Tuning a minibinder against an ArsR-type helix-turn-helix protein

The starting design was a 93-residue helical minibinder, modelled with its second and third helices lying against an HTH arsR-type domain-containing protein from Bacillota. Every structure and every verdict on binding here came from computation, and none from experiment.

Target sequence: MIKIENIKSENNLKNSNEKRNIFEENISSEQKYLVIDEETSIQIQDKIPVEEEVYELADLFKIFSDSTRIKILCILFESEMCVYDLSSILNMSQSAVSHQLRLLKQSKLVKHRREGKIIFYSLSDDHIRKIIDNGLEHIQE

Starting binder: GGPTEEELVAELDPEDLARHQELDAILQKLFALSNKAYFKYVANGGKYTKADLVEKELEEFDELWEEYEDALEQIGIIPEAQQRKHDARRRAQ

Backbone model:
């Protein structure tokens, strides 16, 4: 089979330009034949949060992507609690629980207060509760 | 999930391991003081009385707590840094 390119270059400078244009139009036409038109695509793009917020939201969900951290949040949902009781409920060392609490505090999911020598942890706000509740509702459907 | 804290600590180089051990030693002293106080707090119906506070122990706790928080800020959170390394290594696989 003779290469199409050789035929195009040998005989048809004018035809080779025509064939190239047809080929490019066909490729471009297939790519432009999208399901979503450009105006709709732009409207959807405008609804995506700014890049920084997208990354921050993804990082937030990484904090939720750990069963131990989920258990801690669920426990604190019910009551503020110190590390001793958390470690007892979770059957973990106080050091391991304290590490998880530091990660949660840095992500602003939990907060603490001191009462003398005792540190009590609690959820930072009601949004954390809503996220967990919505996730549970979804997986229980 | 991801690796446990113990698994991340096992992968630390010697300098990072030494810093983690120092941090844990401070934390163990804090737990010793806090647990003792918490048991009294529970026994007193969830409240301190001035007679139950040992002023020297409270000062010791405050100093240890400041040392602990300063150590966290200065040397970083070694388990979190190793978590980022671990995640990057898994992505490369």
């Amino acid at each position: 089979m003779i290469k199409i390119e050789n035929i195009k270059s040998e005989n048809n400078l004018k035809n080779s330009n025509e064939k190239r244009n047809i080929f490019e139009e066909n490729i471009s036409s297939e790519q432009k034949y999208l399901v979503i038109d450009e105006e709709t695509s732009i409207q959807i793009q405008d609804k995506i949060p700014v890049e920084e917020e997208v990354y921050e939201l993804a990082d937030l969900f990484k904090i939720f992507s750990d069963s131990t951290r989920i258990k801690i949040l669920c426990i604190l949902f019910e009551s503020e609690m110190c590390v001793y009781d958390l470690s007892s409920i979770l059957n973990m060392s106080q050091s391991a629980v304290s590490h998880q609490l530091r990660l949660l505090k840095q992500s602003k999911l939990v907060k603490h207060r001191r009462e003398g020598k005792i540190i009590f942890y609690s959820l930072s706000d009601d949004h954390i509760r809503k996220i967990i509740d919505n996730g549970l509702e979804h997986i229980q459907e | 999930g991801g690796p446990t804290e113990e698994e991340l600590v096992a992968e630390l180089d010697p300098e990072d391991l030494a810093r983690h051990q120092e941090l844990d030693a401070i934390l163990q002293k804090l737990f010793a003081l806090s647990n003792k106080a918490y048991f009294k707090y529970v026994a007193n119906g969830g409240k301190y009385t001035k007679a139950d506070l040992v002023e020297k122990e409270l000062e010791e706790f405050d100093e240890l707590w400041e040392e602990y928080e300063d150590a966290l800020e200065q040397i970083g959170i070694i388990p979190e840094a190793q978590q980022r390394k671990h995640d990057a290594r898994r992505r490369a696989q």

On binder helix 2, D24, L27, Q28 and F31 gathered around target S95, while Y38 and Y41 lay on target I118 and F120. Binder helix 3 ran past the target's strand hairpin, around R114 to I119, and on to target H99 and R102. Binder Y48, in the connecting loop, met the hairpin's turn, and helix 1 touched target A96 through E5. Each round below edited the best binder so far, called the incumbent, and was compared with it.

Round 1 tried S34A, which was predicted to destabilize the complex severely. This helix 2 serine had hydrogen-bonded to the backbone of target K117, and with alanine the binder could not be placed reliably. Alanine lacks only the hydroxyl, so that bond probably helped fix the helix against the hairpin.

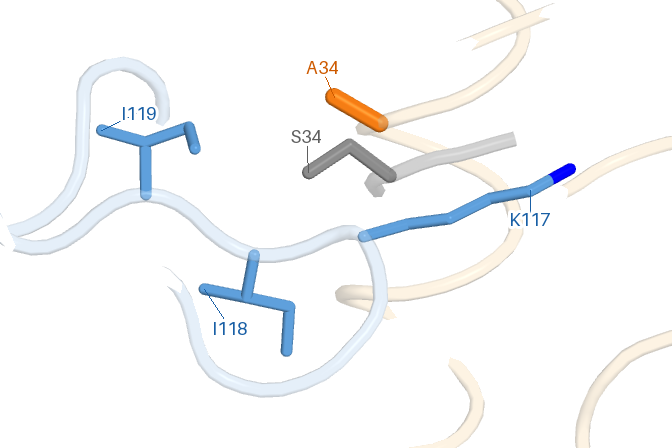
S34A beside target K117, I118 and I119, with the old side chain gray, the new one orange and target residues blue. In every panel, a dashed line is a polar contact in that particular model; only those that persist from model to model count as bonds in the text.

In round 2, Y41M was predicted to destabilize the complex. The tyrosine had rested on target I118 and F120, and the methionine variant gave no dependable binding arrangement. A flexible chain may cover these hydrophobic strand residues less well than a flat ring.

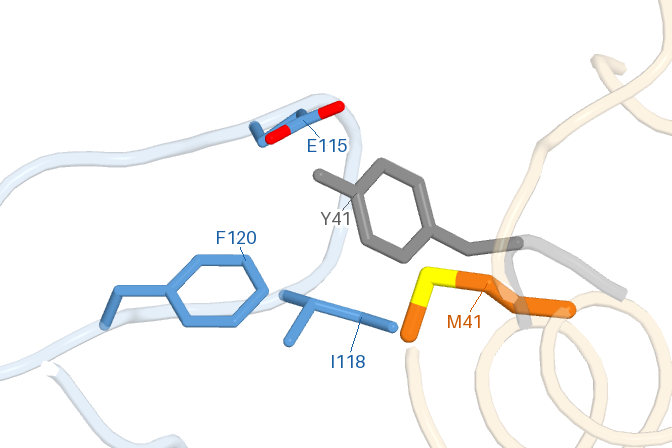
Y41M with target E115, I118 and F120.

E80I, in round 3, left predicted stability about where it was. The helix 3 glutamate had no lasting partner, whereas isoleucine touched target D59, and binder I77 picked up target L103. These extra contacts brought no clear benefit, so the starting design remained the incumbent.

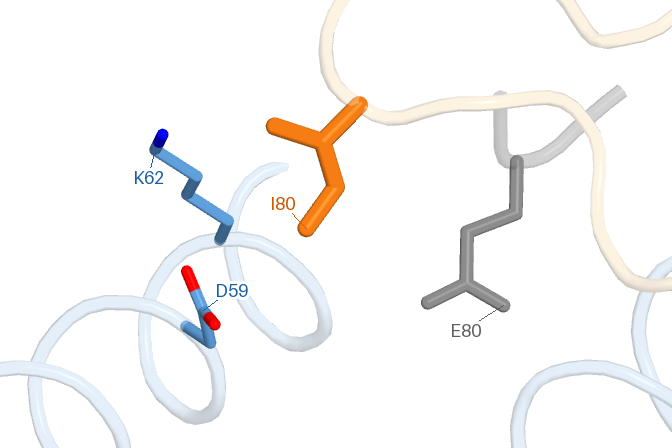
E80I near target D59 and K62, with the old binder laid onto the new pose.

Round 4 tested S34F, and the prediction was a large destabilization. Phenylalanine cannot make the serine's bond to the backbone of target K117, and no trustworthy pose emerged. The ring may also have crowded the hairpin, but the alanine result suggested that losing the hydroxyl was damaging enough.

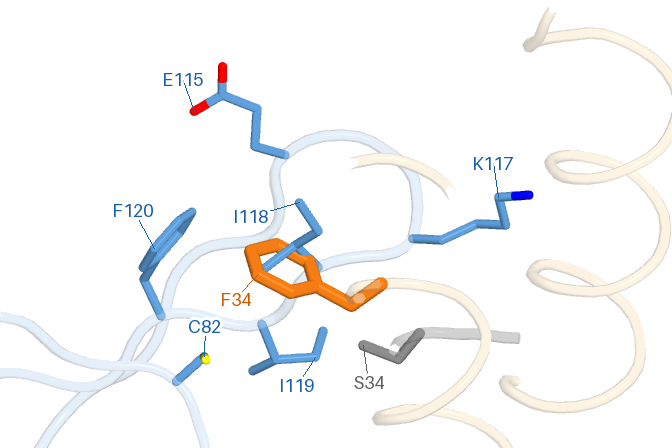
S34F laid onto the earlier pose, among target C82, E115 and K117 to F120.

A37G, the edit in round 5, was predicted to destabilize the complex greatly. The alanine had sat against target K117, and the glycine variant found no convincing placement. Glycine both removes a methyl group and loosens a helix, and either effect could have mattered in this part of helix 2.

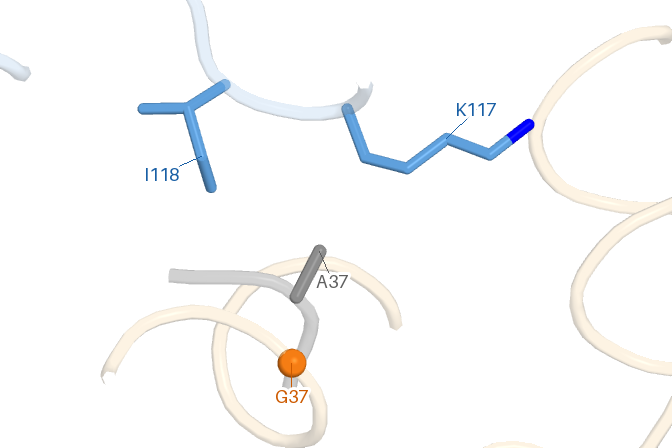
A37G next to target K117 and I118.

Round 6 brought E5Y, which was predicted to stabilize the complex strongly. Glutamate had touched only target A96, while tyrosine spread across target S95, A96 and H99. The broad ring probably covered this helical face better. Binder E6 also gained a hydrogen bond to target S93, and binder E57 stopped packing against target K117 but kept its salt bridge. The E5Y variant became the incumbent.

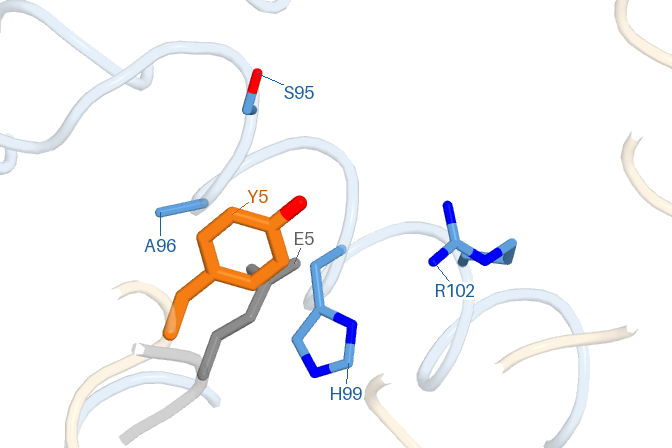
E5Y with target S95, A96, H99 and R102.

In round 7, Y38F was predicted to destabilize the complex sharply. The tyrosine had nestled among target C82, Y84, D85, I118 and F120, hydrogen-bonding to D85. Phenylalanine kept only target Y84, and the binder shifted. Binder W65 gained target H112, but binder E6, N35 and Y41 lost contacts with target S93, Y84 and E115, respectively. Since only a hydroxyl was removed, its bond probably held the ring in place.

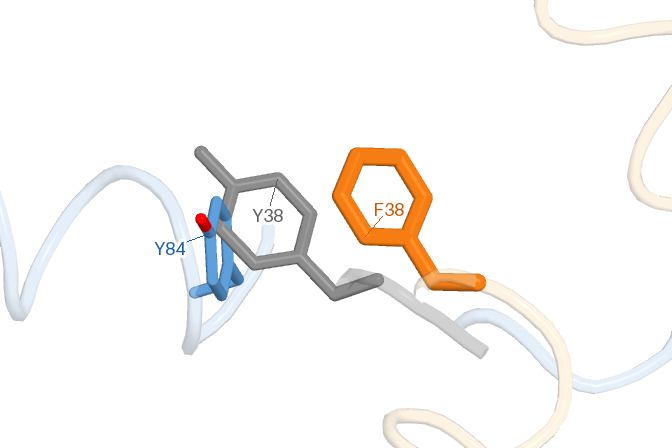
Y38F beside target Y84, with the old binder laid onto the new pose.

D62I made little difference to predicted stability in round 8 and was not kept. A salt bridge from helix 3 to target R114 gave way to packing on the same arginine. Arginine has a hydrocarbon stem as well as a charged tip, so one contact may have compensated for the other.

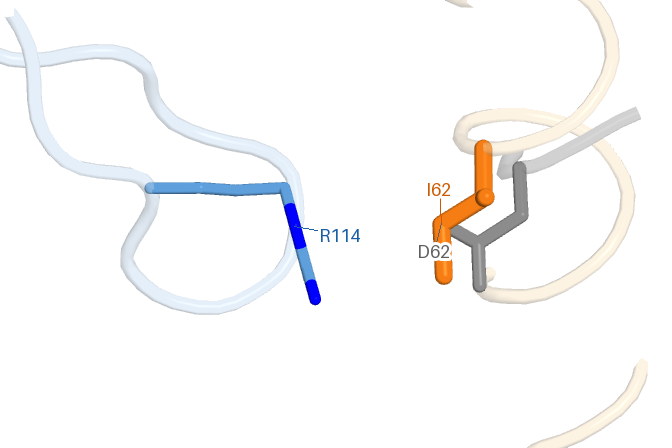
D62I next to target R114.

Round 9 tried E57Y, for which a major destabilization was predicted. This helix 3 glutamate had formed a salt bridge with target K117, and with tyrosine the binder's position became uncertain. The lost charge, the added bulk or both could have been responsible.

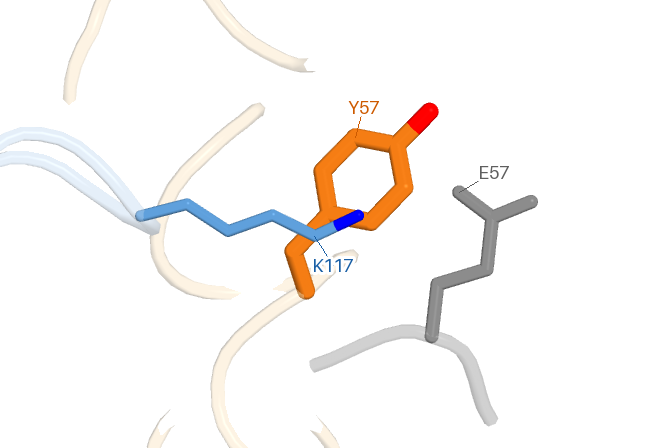
E57Y laid onto the earlier pose, beside target K117.

Y38L, in round 10, was predicted to destabilize the complex heavily. Leucine still reached target C82, Y84 and I118, but lost target F120 and D85, hydrogen bond included. Binder E6 also let go of target S93. Together with Y38F, this suggested that hydrophobic bulk alone could not satisfy a site that included an aspartate.

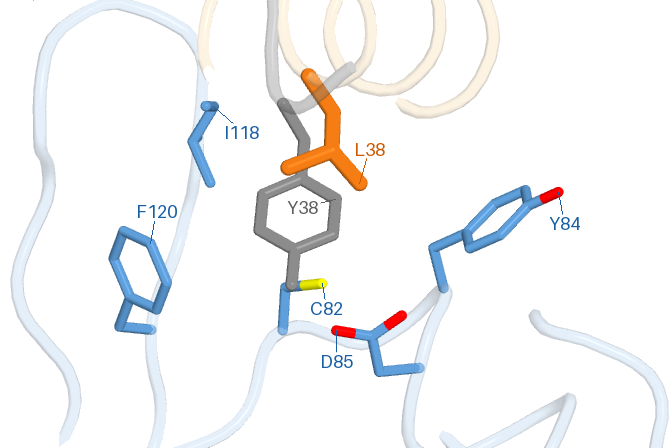
Y38L among target C82, Y84, D85, I118 and F120.

Round 11 tested Y41H, which was predicted to destabilize the complex. In the incumbent, tyrosine covered target E115, I118 and F120, whereas histidine only grazed I118. Binder Y48 lost its bond to the backbone of target E115, and binder E6 and N35 lost target S93 and Y84, respectively. As with methionine, the likely shortfall was the lack of a large ring to span the strands.

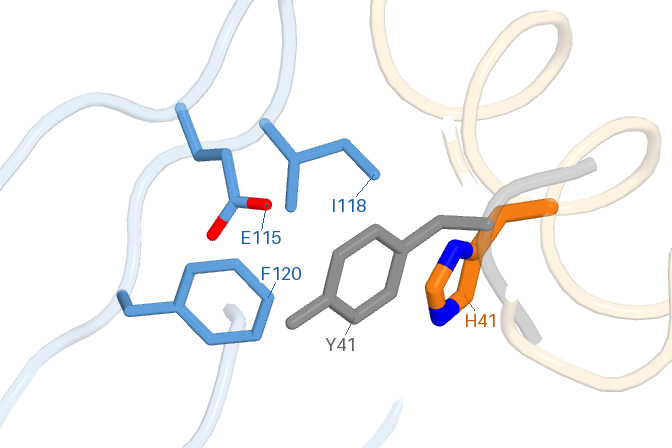
Y41H with target E115, I118 and F120.

With E6R in round 12, predicted stability was essentially unchanged, and the incumbent stayed. The helix 1 glutamate's hydrogen bond to target S93 disappeared, and arginine found no regular partner. That bond therefore seemed dispensable, and its loss probably did not explain the results at binder positions 38 and 41.

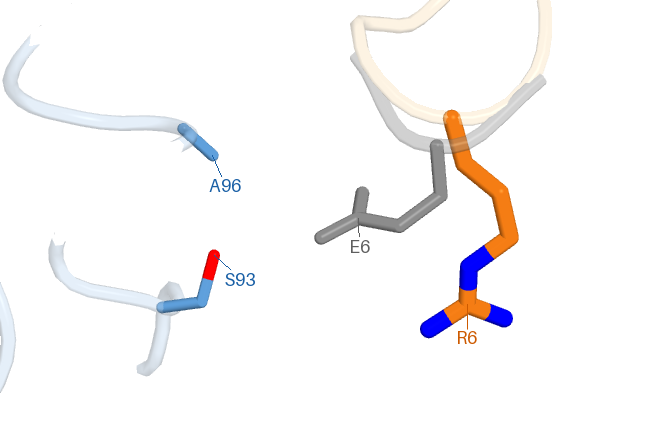
E6R near target S93 and A96.

In round 13, Y5H was predicted to destabilize the complex. Histidine held on to target A96 and H99 but did not reach target S95. Of the three residues tried here, only tyrosine touched all three, which supported the idea that coverage mattered.

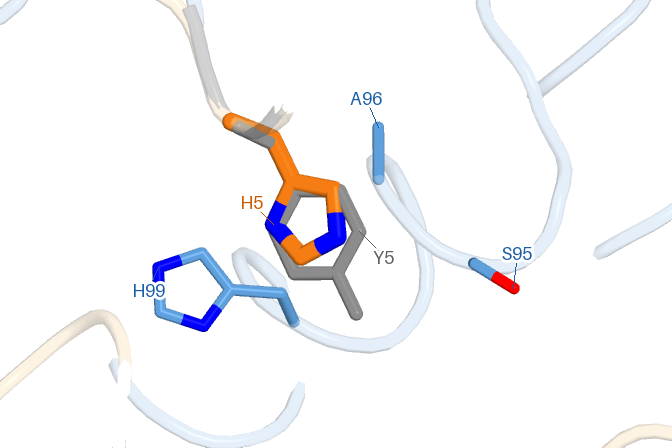
Y5H with target S95, A96 and H99.

Round 14 introduced Y48L, and it was predicted to stabilize the complex. The loop tyrosine had lain against target E115, G116 and I118 and hydrogen-bonded to the backbone of target E115 and K117. Leucine kept only the packing on E115, and binder A37 lost touch with target K117. The contacts, which only dwindled, did not explain the gain. E5Y+Y48L became the incumbent.

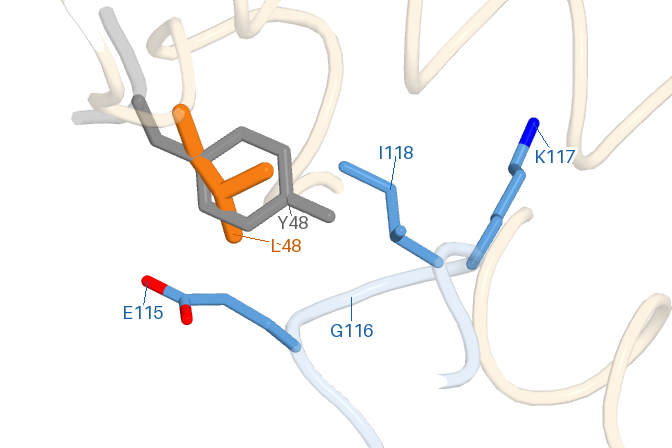
Y48L beside target E115, G116, K117 and I118.

L72E, in round 15, was predicted neither to stabilize nor to destabilize the complex appreciably. Glutamate kept this helix 3 position against target R102 and added a salt bridge to it, while binder A37 gained target I118. The cost of stripping water from the charges may have offset their attraction. The edit was not carried forward.

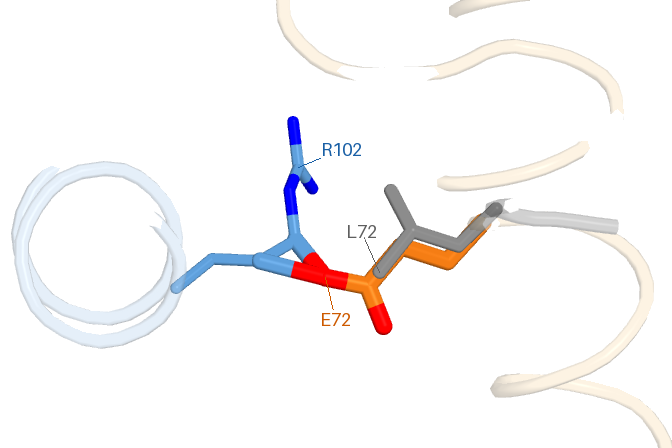
L72E next to target R102.

Round 16 tried L27Y, with no real change in predicted stability. Leucine had only brushed target S95 and S98, while tyrosine leaned on S98 and hydrogen-bonded to it. Binder A37, L48 and E57 gained packing on the hairpin, but binder F31 lost target S95 and S98, and binder L72 lost target R102. The gains and losses apparently cancelled, and leucine stayed.

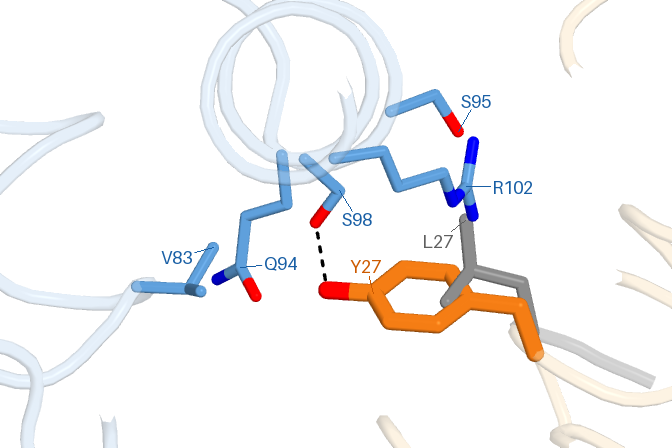
L27Y with target V83, Q94, S95, S98 and R102.

In round 17, I77A left the modelled complex about as stable as before and was set aside. The helix 3 isoleucine had been resting on target R102 and L103, and alanine held neither. Binder E80, however, gained a hydrogen bond and packing with target H99 and a salt bridge with target R102, which may have made up the difference.

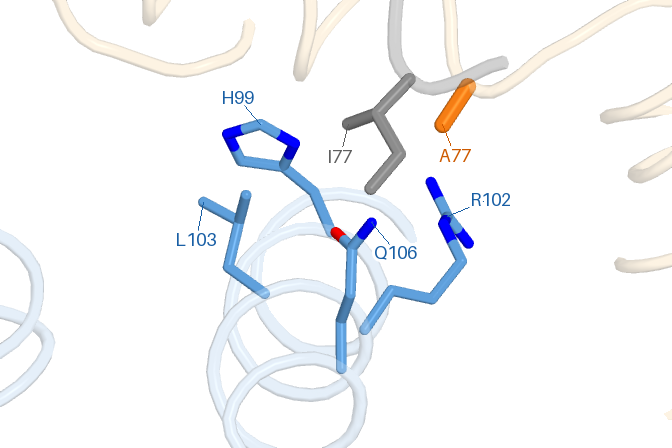
I77A near target H99, R102, L103 and Q106.

Round 18 tested P79L, which was predicted to stabilize the complex. Both residues lay against target H99. Binder Y68 gained a hydrogen bond to target S98 and binder L72 packed there too, while binder F31 and E80 lost target V83 and L103, respectively. Proline disrupts helical hydrogen bonding, so replacing it may have let helix 3 settle better against the target. The edit joined the incumbent.

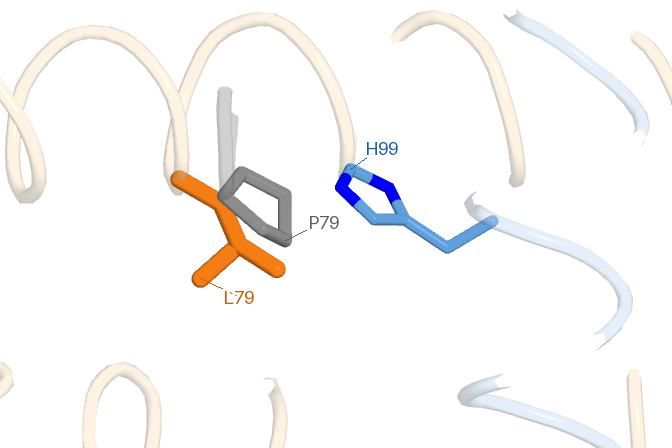
P79L beside target H99.

The best design overall was E5Y+Y48L+P79L, predicted to form a far more stable complex than the starting binder.

Final binder: GGPTYEELVAELDPEDLARHQELDAILQKLFALSNKAYFKYVANGGKLTKADLVEKELEEFDELWEEYEDALEQIGIILEAQQRKHDARRRAQ

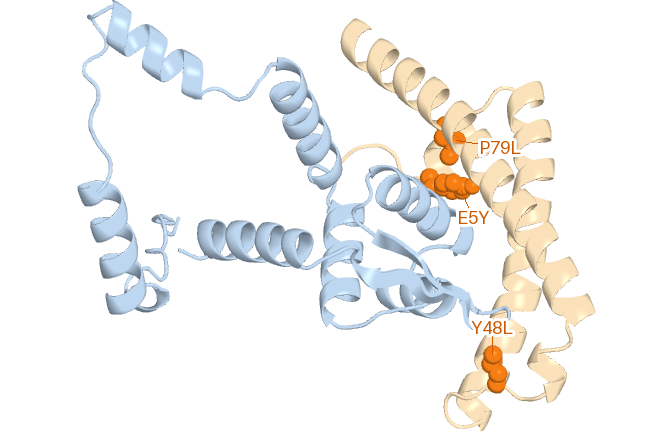
The whole final complex, with the target pale blue, the binder pale orange and side chains that differ from the start as orange spheres.

Against this target, the predictions favored a firm hold on the hairpin and the helix beside it. That meant tyrosine at binder position 38 to pack and bond to target D85, and a large ring at 41 over target I118 and F120. Around target K117, they favored serine at binder position 34 for the backbone bond, alanine over glycine at 37, and glutamate at 57 for the charge. On the target helix carrying S95 and H99, they preferred a broad tyrosine at binder position 5 and leucine over proline at 79. Leucine also beat tyrosine at binder position 48, for unclear reasons.

Binder positions 6, 27, 62, 72, 77 and 80 each tolerated the one substitution tried, and added contacts there brought no predicted gain. The changes to avoid, on these predictions, were removing the hydroxyls at binder positions 34 and 38, trading the tyrosines at 5, 38 and 41 for smaller side chains, putting glycine at 37, and replacing the acid at 57 with a bulky neutral ring.